# Fitting a nanobody to a helical patch of an AraC/XylS-type protein

The target, an HTH AraC/XylS-type domain-containing protein from Hydrocarboniphaga effusa, offers a site where exposed leucines lie among charged side chains. A binder has to cover the greasy surface while compensating any charge it takes out of water.

Target sequence: MNRLDGDPGASVAASRRASGTSLRMLEARAFIEAHFTHPITPTRIARHVGLATPLLNREFQRAFGESPRQVLMNCRMRAAHDRLADGTPTTEVALQVGYHSDRTFAADYRKWLSAAQ

Starting nanobody: QVQLQESGGGSVQAGGSLTLSCAASGYPVSSFTVGWFRQAPGKENEGVAAILAGSGGTTYADSVKGRFTISRDNAKDTVYLRMNSLKPEDTAIYYCASVLYIGGRPLDETYWGQGTQVTVSS

Co-folded model of the target and the binder:
Amino acid sequence: MNRLDGDPGASVAASRRASGTSLRMLEARAFIEAHFTHPITPTRIARHVGLATPLLNREFQRAFGESPRQVLMNCRMRAAHDRLADGTPTTEVALQVGYHSDRTFAADYRKWLSAAQ
Amino acid sequence: QVQLQESGGGSVQAGGSLTLSCAASGYPVSSFTVGWFRQAPGKENEGVAAILAGSGGTTYADSVKGRFTISRDNAKDTVYLRMNSLKPEDTAIYYCASVLYIGGRPLDETYWGQGTQVTVSS
């Protein structure tokens, strides 16, 4: 696999992308953080940033140490935590952060709290 | 012709603040997803913050959350990185980078600025 040489600026830009933190991975993270209350999928995220889904999954894991699905769950749990702290009832919070089942939400949130310690 | 021009770097003491600017040309700044990256001596390039084309959704590296704010001024075609509570470990060359969206789809090319030095002394 050959480096793209010949223009120092282009070589630096290619190296920055290859270092595992690239603008498209930041775009994907921003997309998840903006839309976590909706049923977004890795395929939808990949389409947004103009990548094939397998490439998104591999590069996202490399860049952040977490999958797109894990980042989505964390966004939901952090938002749920803040809303519960503000006094919003548990059943309402579950729906607001994109859960279909109160039981599943409660189990995931409890697990998330235990891991945060 | 798409060009990016960074400015606003400099030297400050720990706890200080700086605001970096990335002025875009060729298209409205809202047509670009814009990110800030930094590279310290001997370290790999790190993505710091990004703002999405159109909607303006944002994201931040964990190391800067709560201290840095990325924003966009469409009238000036400029993206800003406001950096507060600066630490010596924030010392780096900061680069802005962008991807142009036309018709809701990203082009393949990533445009990079030339870089601006930020130095934070203890």

All structures and binding effects here come from computation rather than experiment. Numbering is sequential along each chain, and every mutation is in the nanobody.

At the outset, binder Thr33, Phe37, Ala50, Leu52, Thr59 and Val99 cover the target helix from Leu23 to Ala30. This nanobody serves as the working design until a better one replaces it.

## CDR3 and CDR2 along the helix

Y101V with E109P, both in CDR3, increases predicted affinity. Val101 still lies against target Glu27 but lacks the tyrosine's hydrogen bond, while Pro109 grazes target Arg24 where Glu109 had no stable partner. The nanobody shifts, bringing framework Phe37 and Tyr95 to target Ser19. Neither mutation can be credited alone, and both enter the working design.

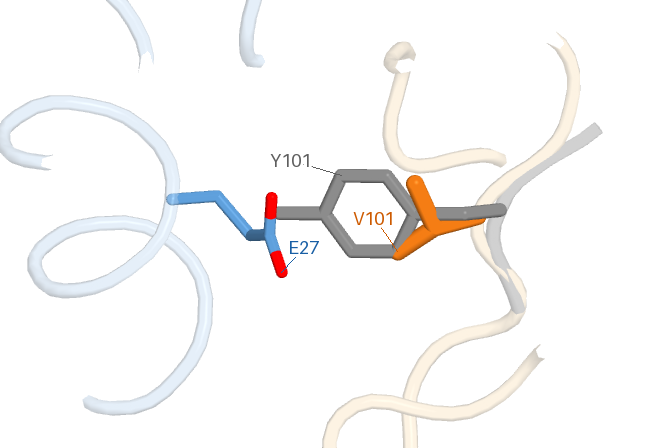
Y101V beside target Glu27, with the old binder overlaid on the new pose, the old side chain gray, the new one orange and target residues blue. Dashes in these pictures mark polar contacts in a single prediction; only those that persist from model to model count as bonds in the text.

A53N in CDR2 makes a far poorer predicted binder. Ala53 only brushes target Glu27, and with asparagine no reliable binding mode emerges. There may be little room here for a larger, polar group.

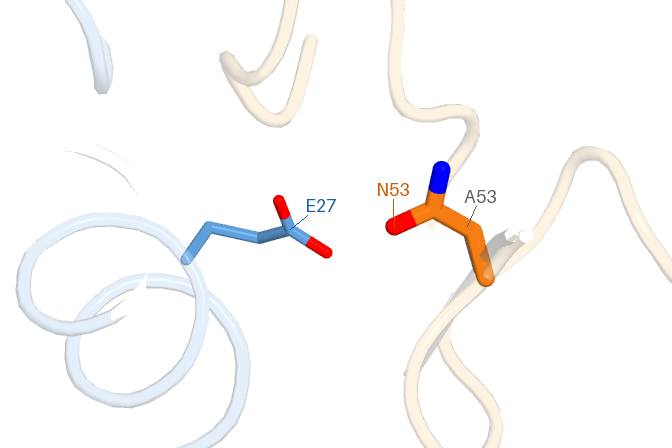
A53N overlaid on the earlier pose, near target Glu27.

The CDR3 pair R105Y and L107I comes out far behind in the prediction. Arg105 rested on target His48, whereas Tyr105 meets target Arg47 in a shifted pose. Ile107 loses the backbone hydrogen bond to target Arg24, suggesting that the loop is seated differently.

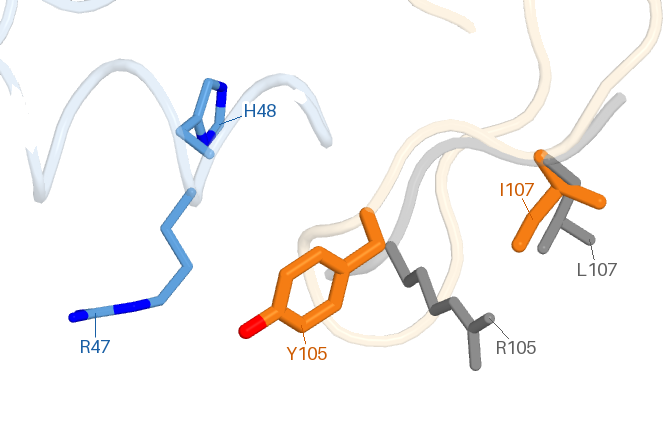
R105Y and L107I with target Arg47 and His48.

Combining L52V in CDR2 with P109S in CDR3 sharply lowers predicted affinity. Leu52 lay against target Leu26 and Pro109 skimmed target Arg24, but the variant cannot be placed with confidence. Shorter hydrophobic reach or a looser loop could be responsible.

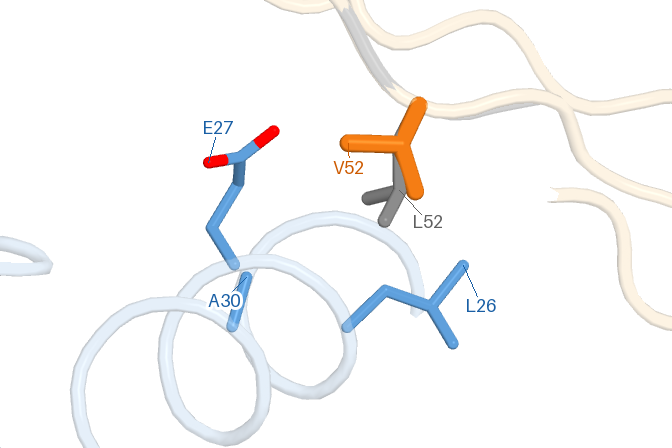
L52V overlaid on the earlier pose, with target Leu26, Glu27 and Ala30.

V101L with G104S is expected to reduce affinity greatly. Leu101 touches target Glu27 as valine did, but the neighboring stretch of CDR3 lets go: residue 104 loses its backbone hydrogen bond to target His48, and Pro106 leaves target Glu27 and Val49. Glycine may permit a turn that serine resists, though the mutations are not separated.

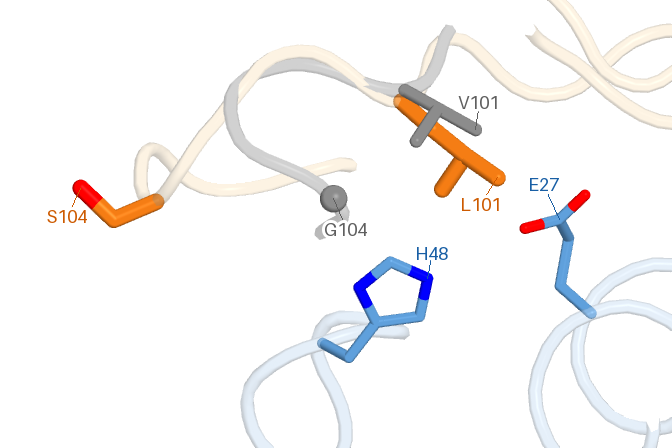
V101L and G104S with target Glu27 and His48.

## Around target Glu27 and Ala30

With T33A in CDR1, predicted affinity decreases steeply. Thr33 contacts target Leu23 and Glu27 and hydrogen-bonds to the latter, its methyl and hydroxyl apparently suiting this boundary between grease and charge. Alanine lacks those branches, and its complex is uncertain.

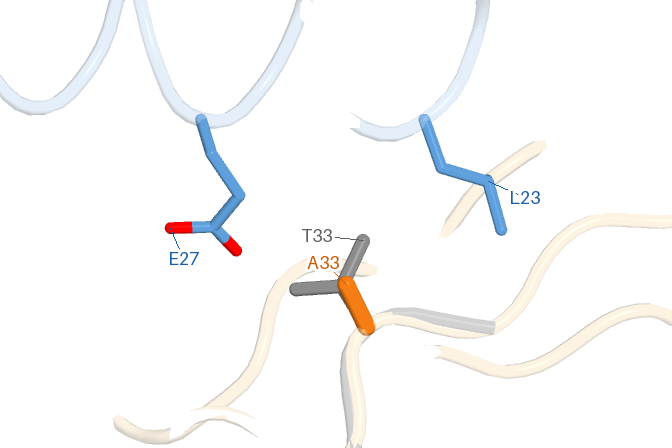
T33A overlaid on the earlier pose, with target Leu23 and Glu27.

G57A in CDR2 with V101R in CDR3 comes out ahead in the prediction. Where valine merely touched target Glu27, Arg101 adds a salt bridge and reaches on to hydrogen-bond with the backbone and side chain of target His48. Ala57 gains glancing contact with target Ala30 and Ala34, and a shift returns binder Phe37 and Ala50 to target Leu26. Arginine looks the likelier contributor, but that is an inference. Both mutations are kept.

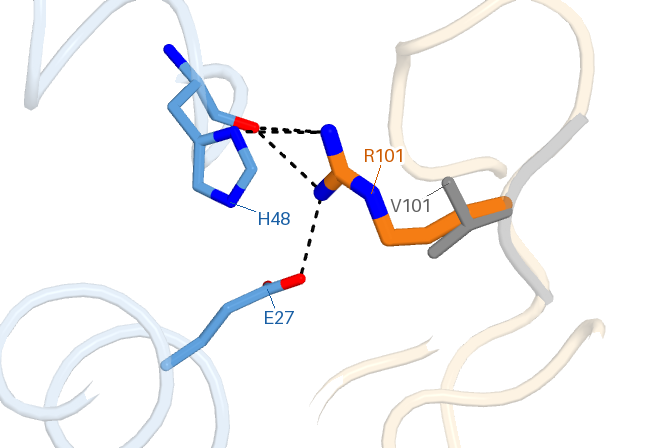
V101R with target Glu27 and His48.

Predicted affinity is lower with T59N in CDR2. Thr59 sits on target Leu26 and Ala30 and hydrogen-bonds to target Glu33; Asn59 retains only the leucine contact as the pose moves. Polarity alone seems an inadequate substitute for threonine's shape.

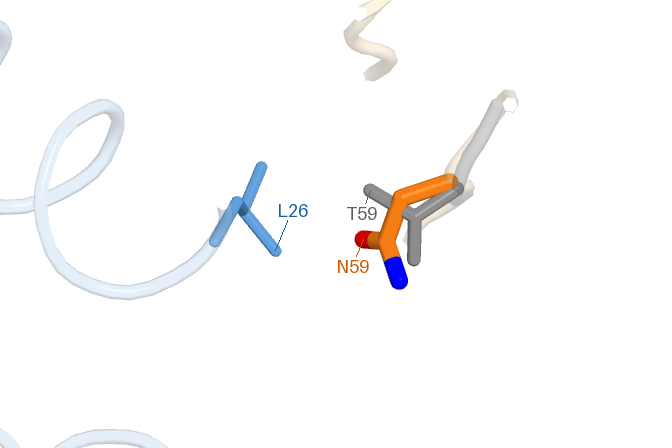
T59N beside target Leu26.

## The CDR3 base and target Leu23

A97V leaves predicted affinity about the same. Valine settles against target Leu23, which alanine scarcely reached, but binder Arg101 loses its hydrogen bonding to target His48 and approaches the like charge of target Arg24. These effects may cancel, and the working design keeps Ala97.

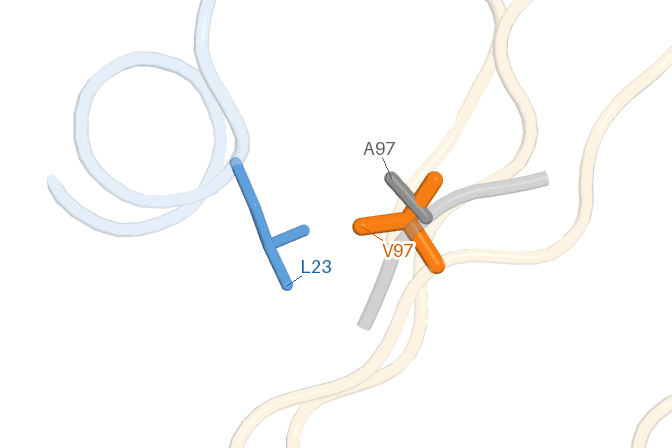
A97V beside target Leu23.

A97F together with S98T gives a much poorer predicted binder. Both original residues lie at the fringe of target Leu23, and the variant finds no convincing pose. Since valine fits at 97, the phenyl ring may be too bulky, although Thr98 could also contribute.

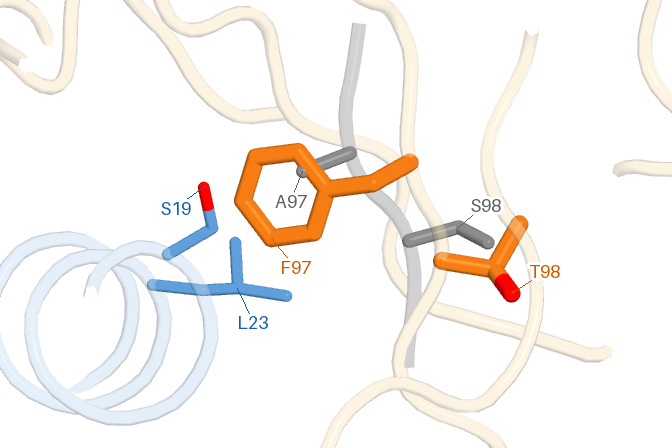
A97F and S98T with target Ser19 and Leu23.

With V99R, predicted affinity is higher. Val99 contacted only target Leu23. Arg99 preserves that contact, extends along target Arg24, forms a salt bridge with target Glu27 and hydrogen-bonds to the backbone of target Val49. Its aliphatic stem plausibly does valine's job while its charged tip gains enough to outweigh the nearby target arginine. It joins the working design.

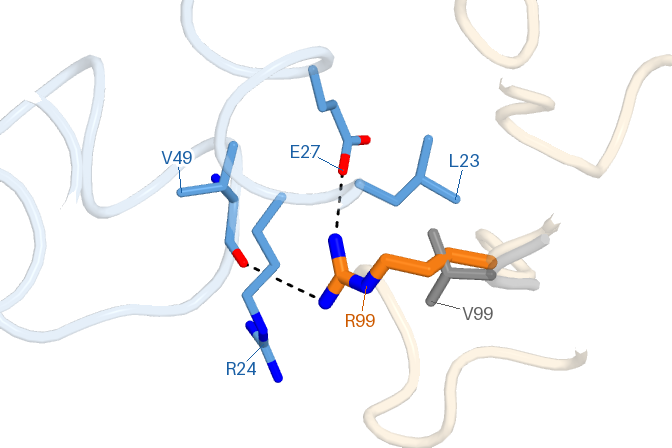
V99R with target Leu23, Arg24, Glu27 and Val49.

## The CDR3 flank and CDR1

L107E in CDR3 comes out about level in the prediction. By now Leu107 has no persistent target contact, and glutamate makes none either, so the added charge appears to go unused. It is not retained.

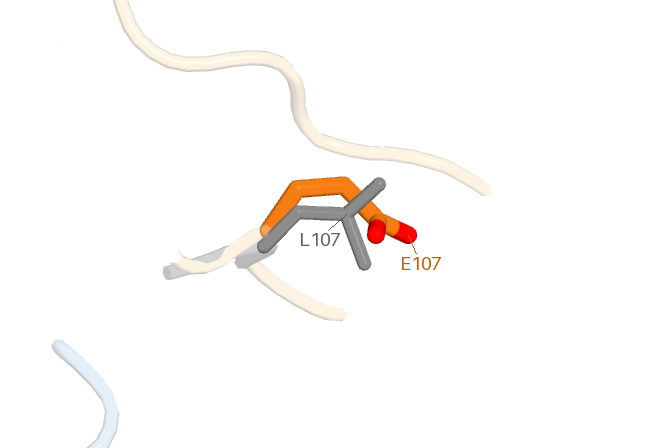
L107E, with no target residue near enough to draw.

F32L in CDR1 makes little difference to predicted affinity. Neither side chain engages the target steadily, and Phe32 stays.

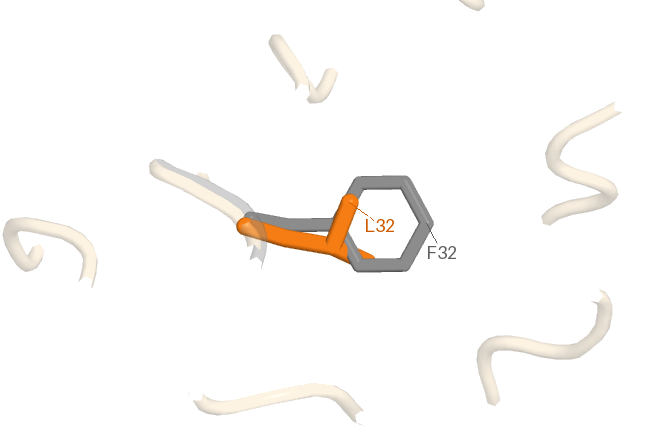
F32L, with no target residue close enough to show.

Pairing V34M in CDR1 with L107E leaves predicted affinity essentially unchanged. Met34, like valine, is only marginally in touch with target Leu23, and Glu107 again has no partner. Binder Arg101 gains some packing against target His48, to no evident benefit. Neither mutation is kept.

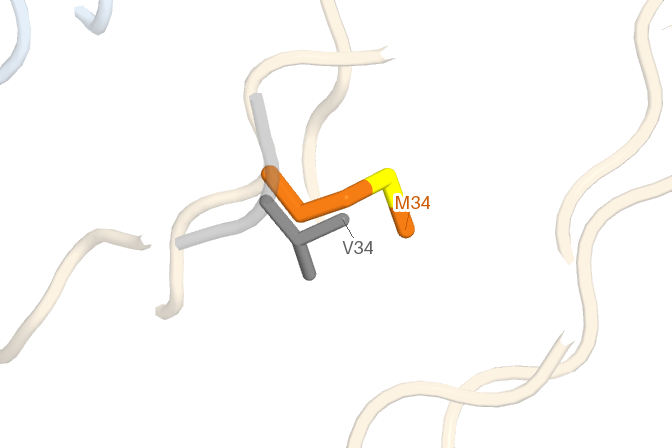
V34M, with no target residue within drawing range.

T33Y is expected to reduce affinity substantially. Tyrosine reaches target His48 and hydrogen-bonds there, but gives up threonine's contact with target Leu23 and its hydrogen bond to target Glu27. The nanobody shifts, and its Arg101 loses the salt bridge. Taken with T33A, this suggests that the position needs both a hydroxyl and a compact shape.

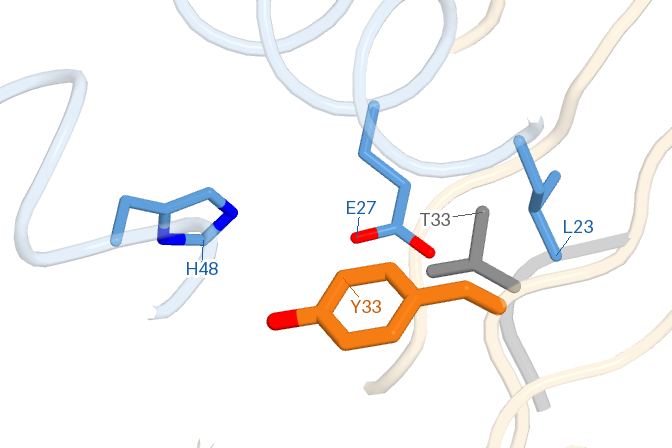
T33Y with target Leu23, Glu27 and His48.

## The CDR2 edge and the CDR3 arginines

T59S with R99M lowers predicted affinity markedly. Ser59 keeps the hydrogen bond to target Glu33 but loses threonine's contacts with target Leu26 and Arg29. Met99 touches only target Arg24 and, being uncharged, cannot form the salt bridge. Either loss could matter.

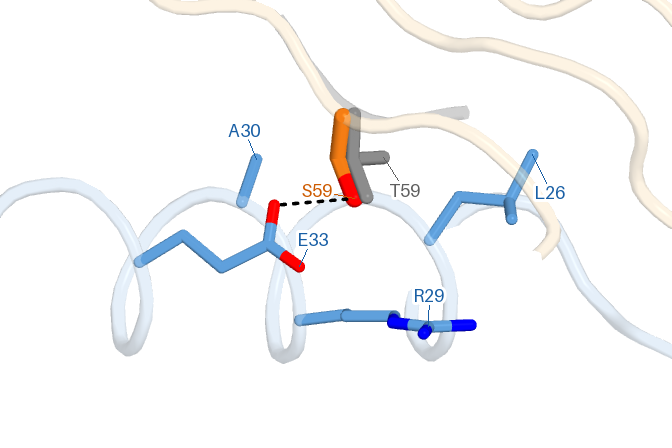
T59S with target Leu26, Arg29, Ala30 and Glu33.

T59K with T110A in CDR3 falls far behind in the prediction, with no dependable pose. Thr59 hydrogen-bonded to target Arg29 and Glu33, and Thr110 helped cover target Leu23. Lysine might pair with the glutamate, but it is long and would bring positive charge near the arginine; alanine may also leave the leucine less covered.

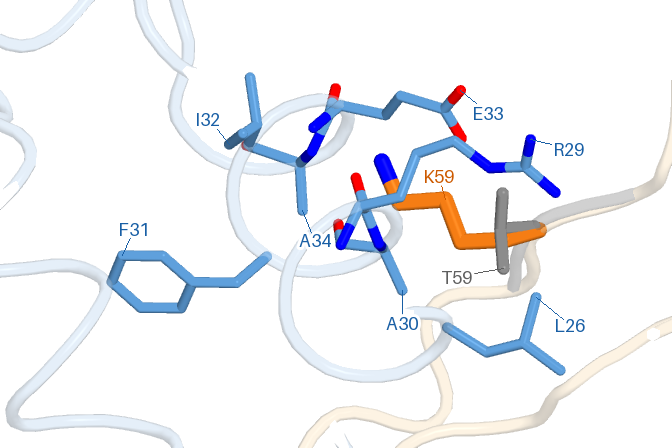
T59K overlaid on the earlier pose, with target residues including Leu26, Arg29, Ala30 and Glu33.

R99V with R101Y, restoring the starting residues at both positions, greatly decreases predicted affinity. Val99 still meets target Leu23, and Tyr101 hydrogen-bonds to target Glu27, but the salt bridges and the bonds to target His48 and Val49 disappear as the pose shifts. A neutral donor seems a poor replacement for that charged network.

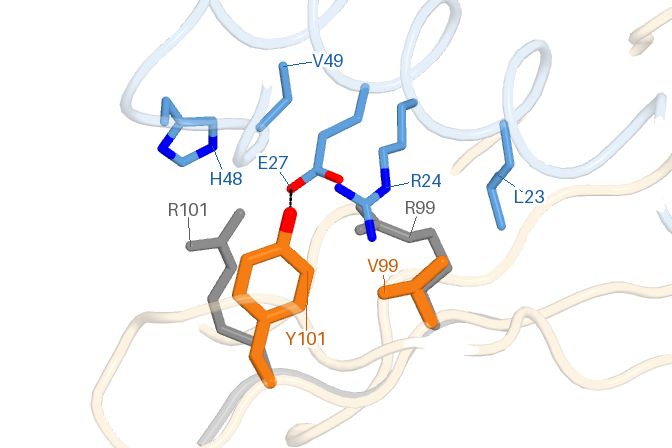
R99V and R101Y with target Leu23, Arg24, Glu27, His48 and Val49.

## The whole interface

The best design is the one produced by V99R. It differs from the start by G57A, V99R, Y101R and E109P, and is a far better predicted binder, with a confidently modelled interface.

Final sequence: QVQLQESGGGSVQAGGSLTLSCAASGYPVSSFTVGWFRQAPGKENEGVAAILAGSGATTYADSVKGRFTISRDNAKDTVYLRMNSLKPEDTAIYYCASRLRIGGRPLDPTYWGQGTQVTVSS

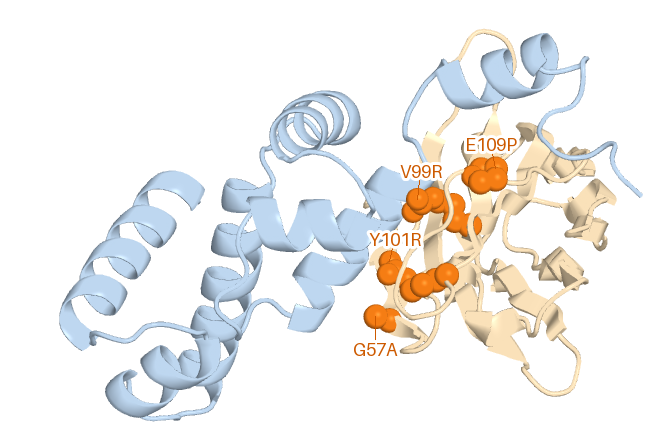
The final complex, with the target pale blue, the binder pale orange and side chains that differ from the start as orange spheres.

The predictions favor long, positive side chains at binder positions 99 and 101, where arginines pair with target Glu27 and reach target Val49 and His48. They also favor threonine at 33 and 59, small enough to pack against the helix while hydrogen-bonding to its charged residues. Around these, binder Phe37, Ala50, Leu52 and Thr110 cover the hydrophobic strip of target Leu23, Leu26 and Ala30, and the framework holds target Arg16.

Binder positions 32, 34 and 107 tolerate the substitutions tried, and 97 accepts alanine or valine. The predictions argue against replacing the threonines at 33 and 59, removing the arginines at 99 and 101, or putting asparagine at 53. With less certainty, because the mutations came in pairs, they also disfavor an aromatic ring at 97, a shorter side chain at 52, and changes to Gly104, Arg105 or Pro109.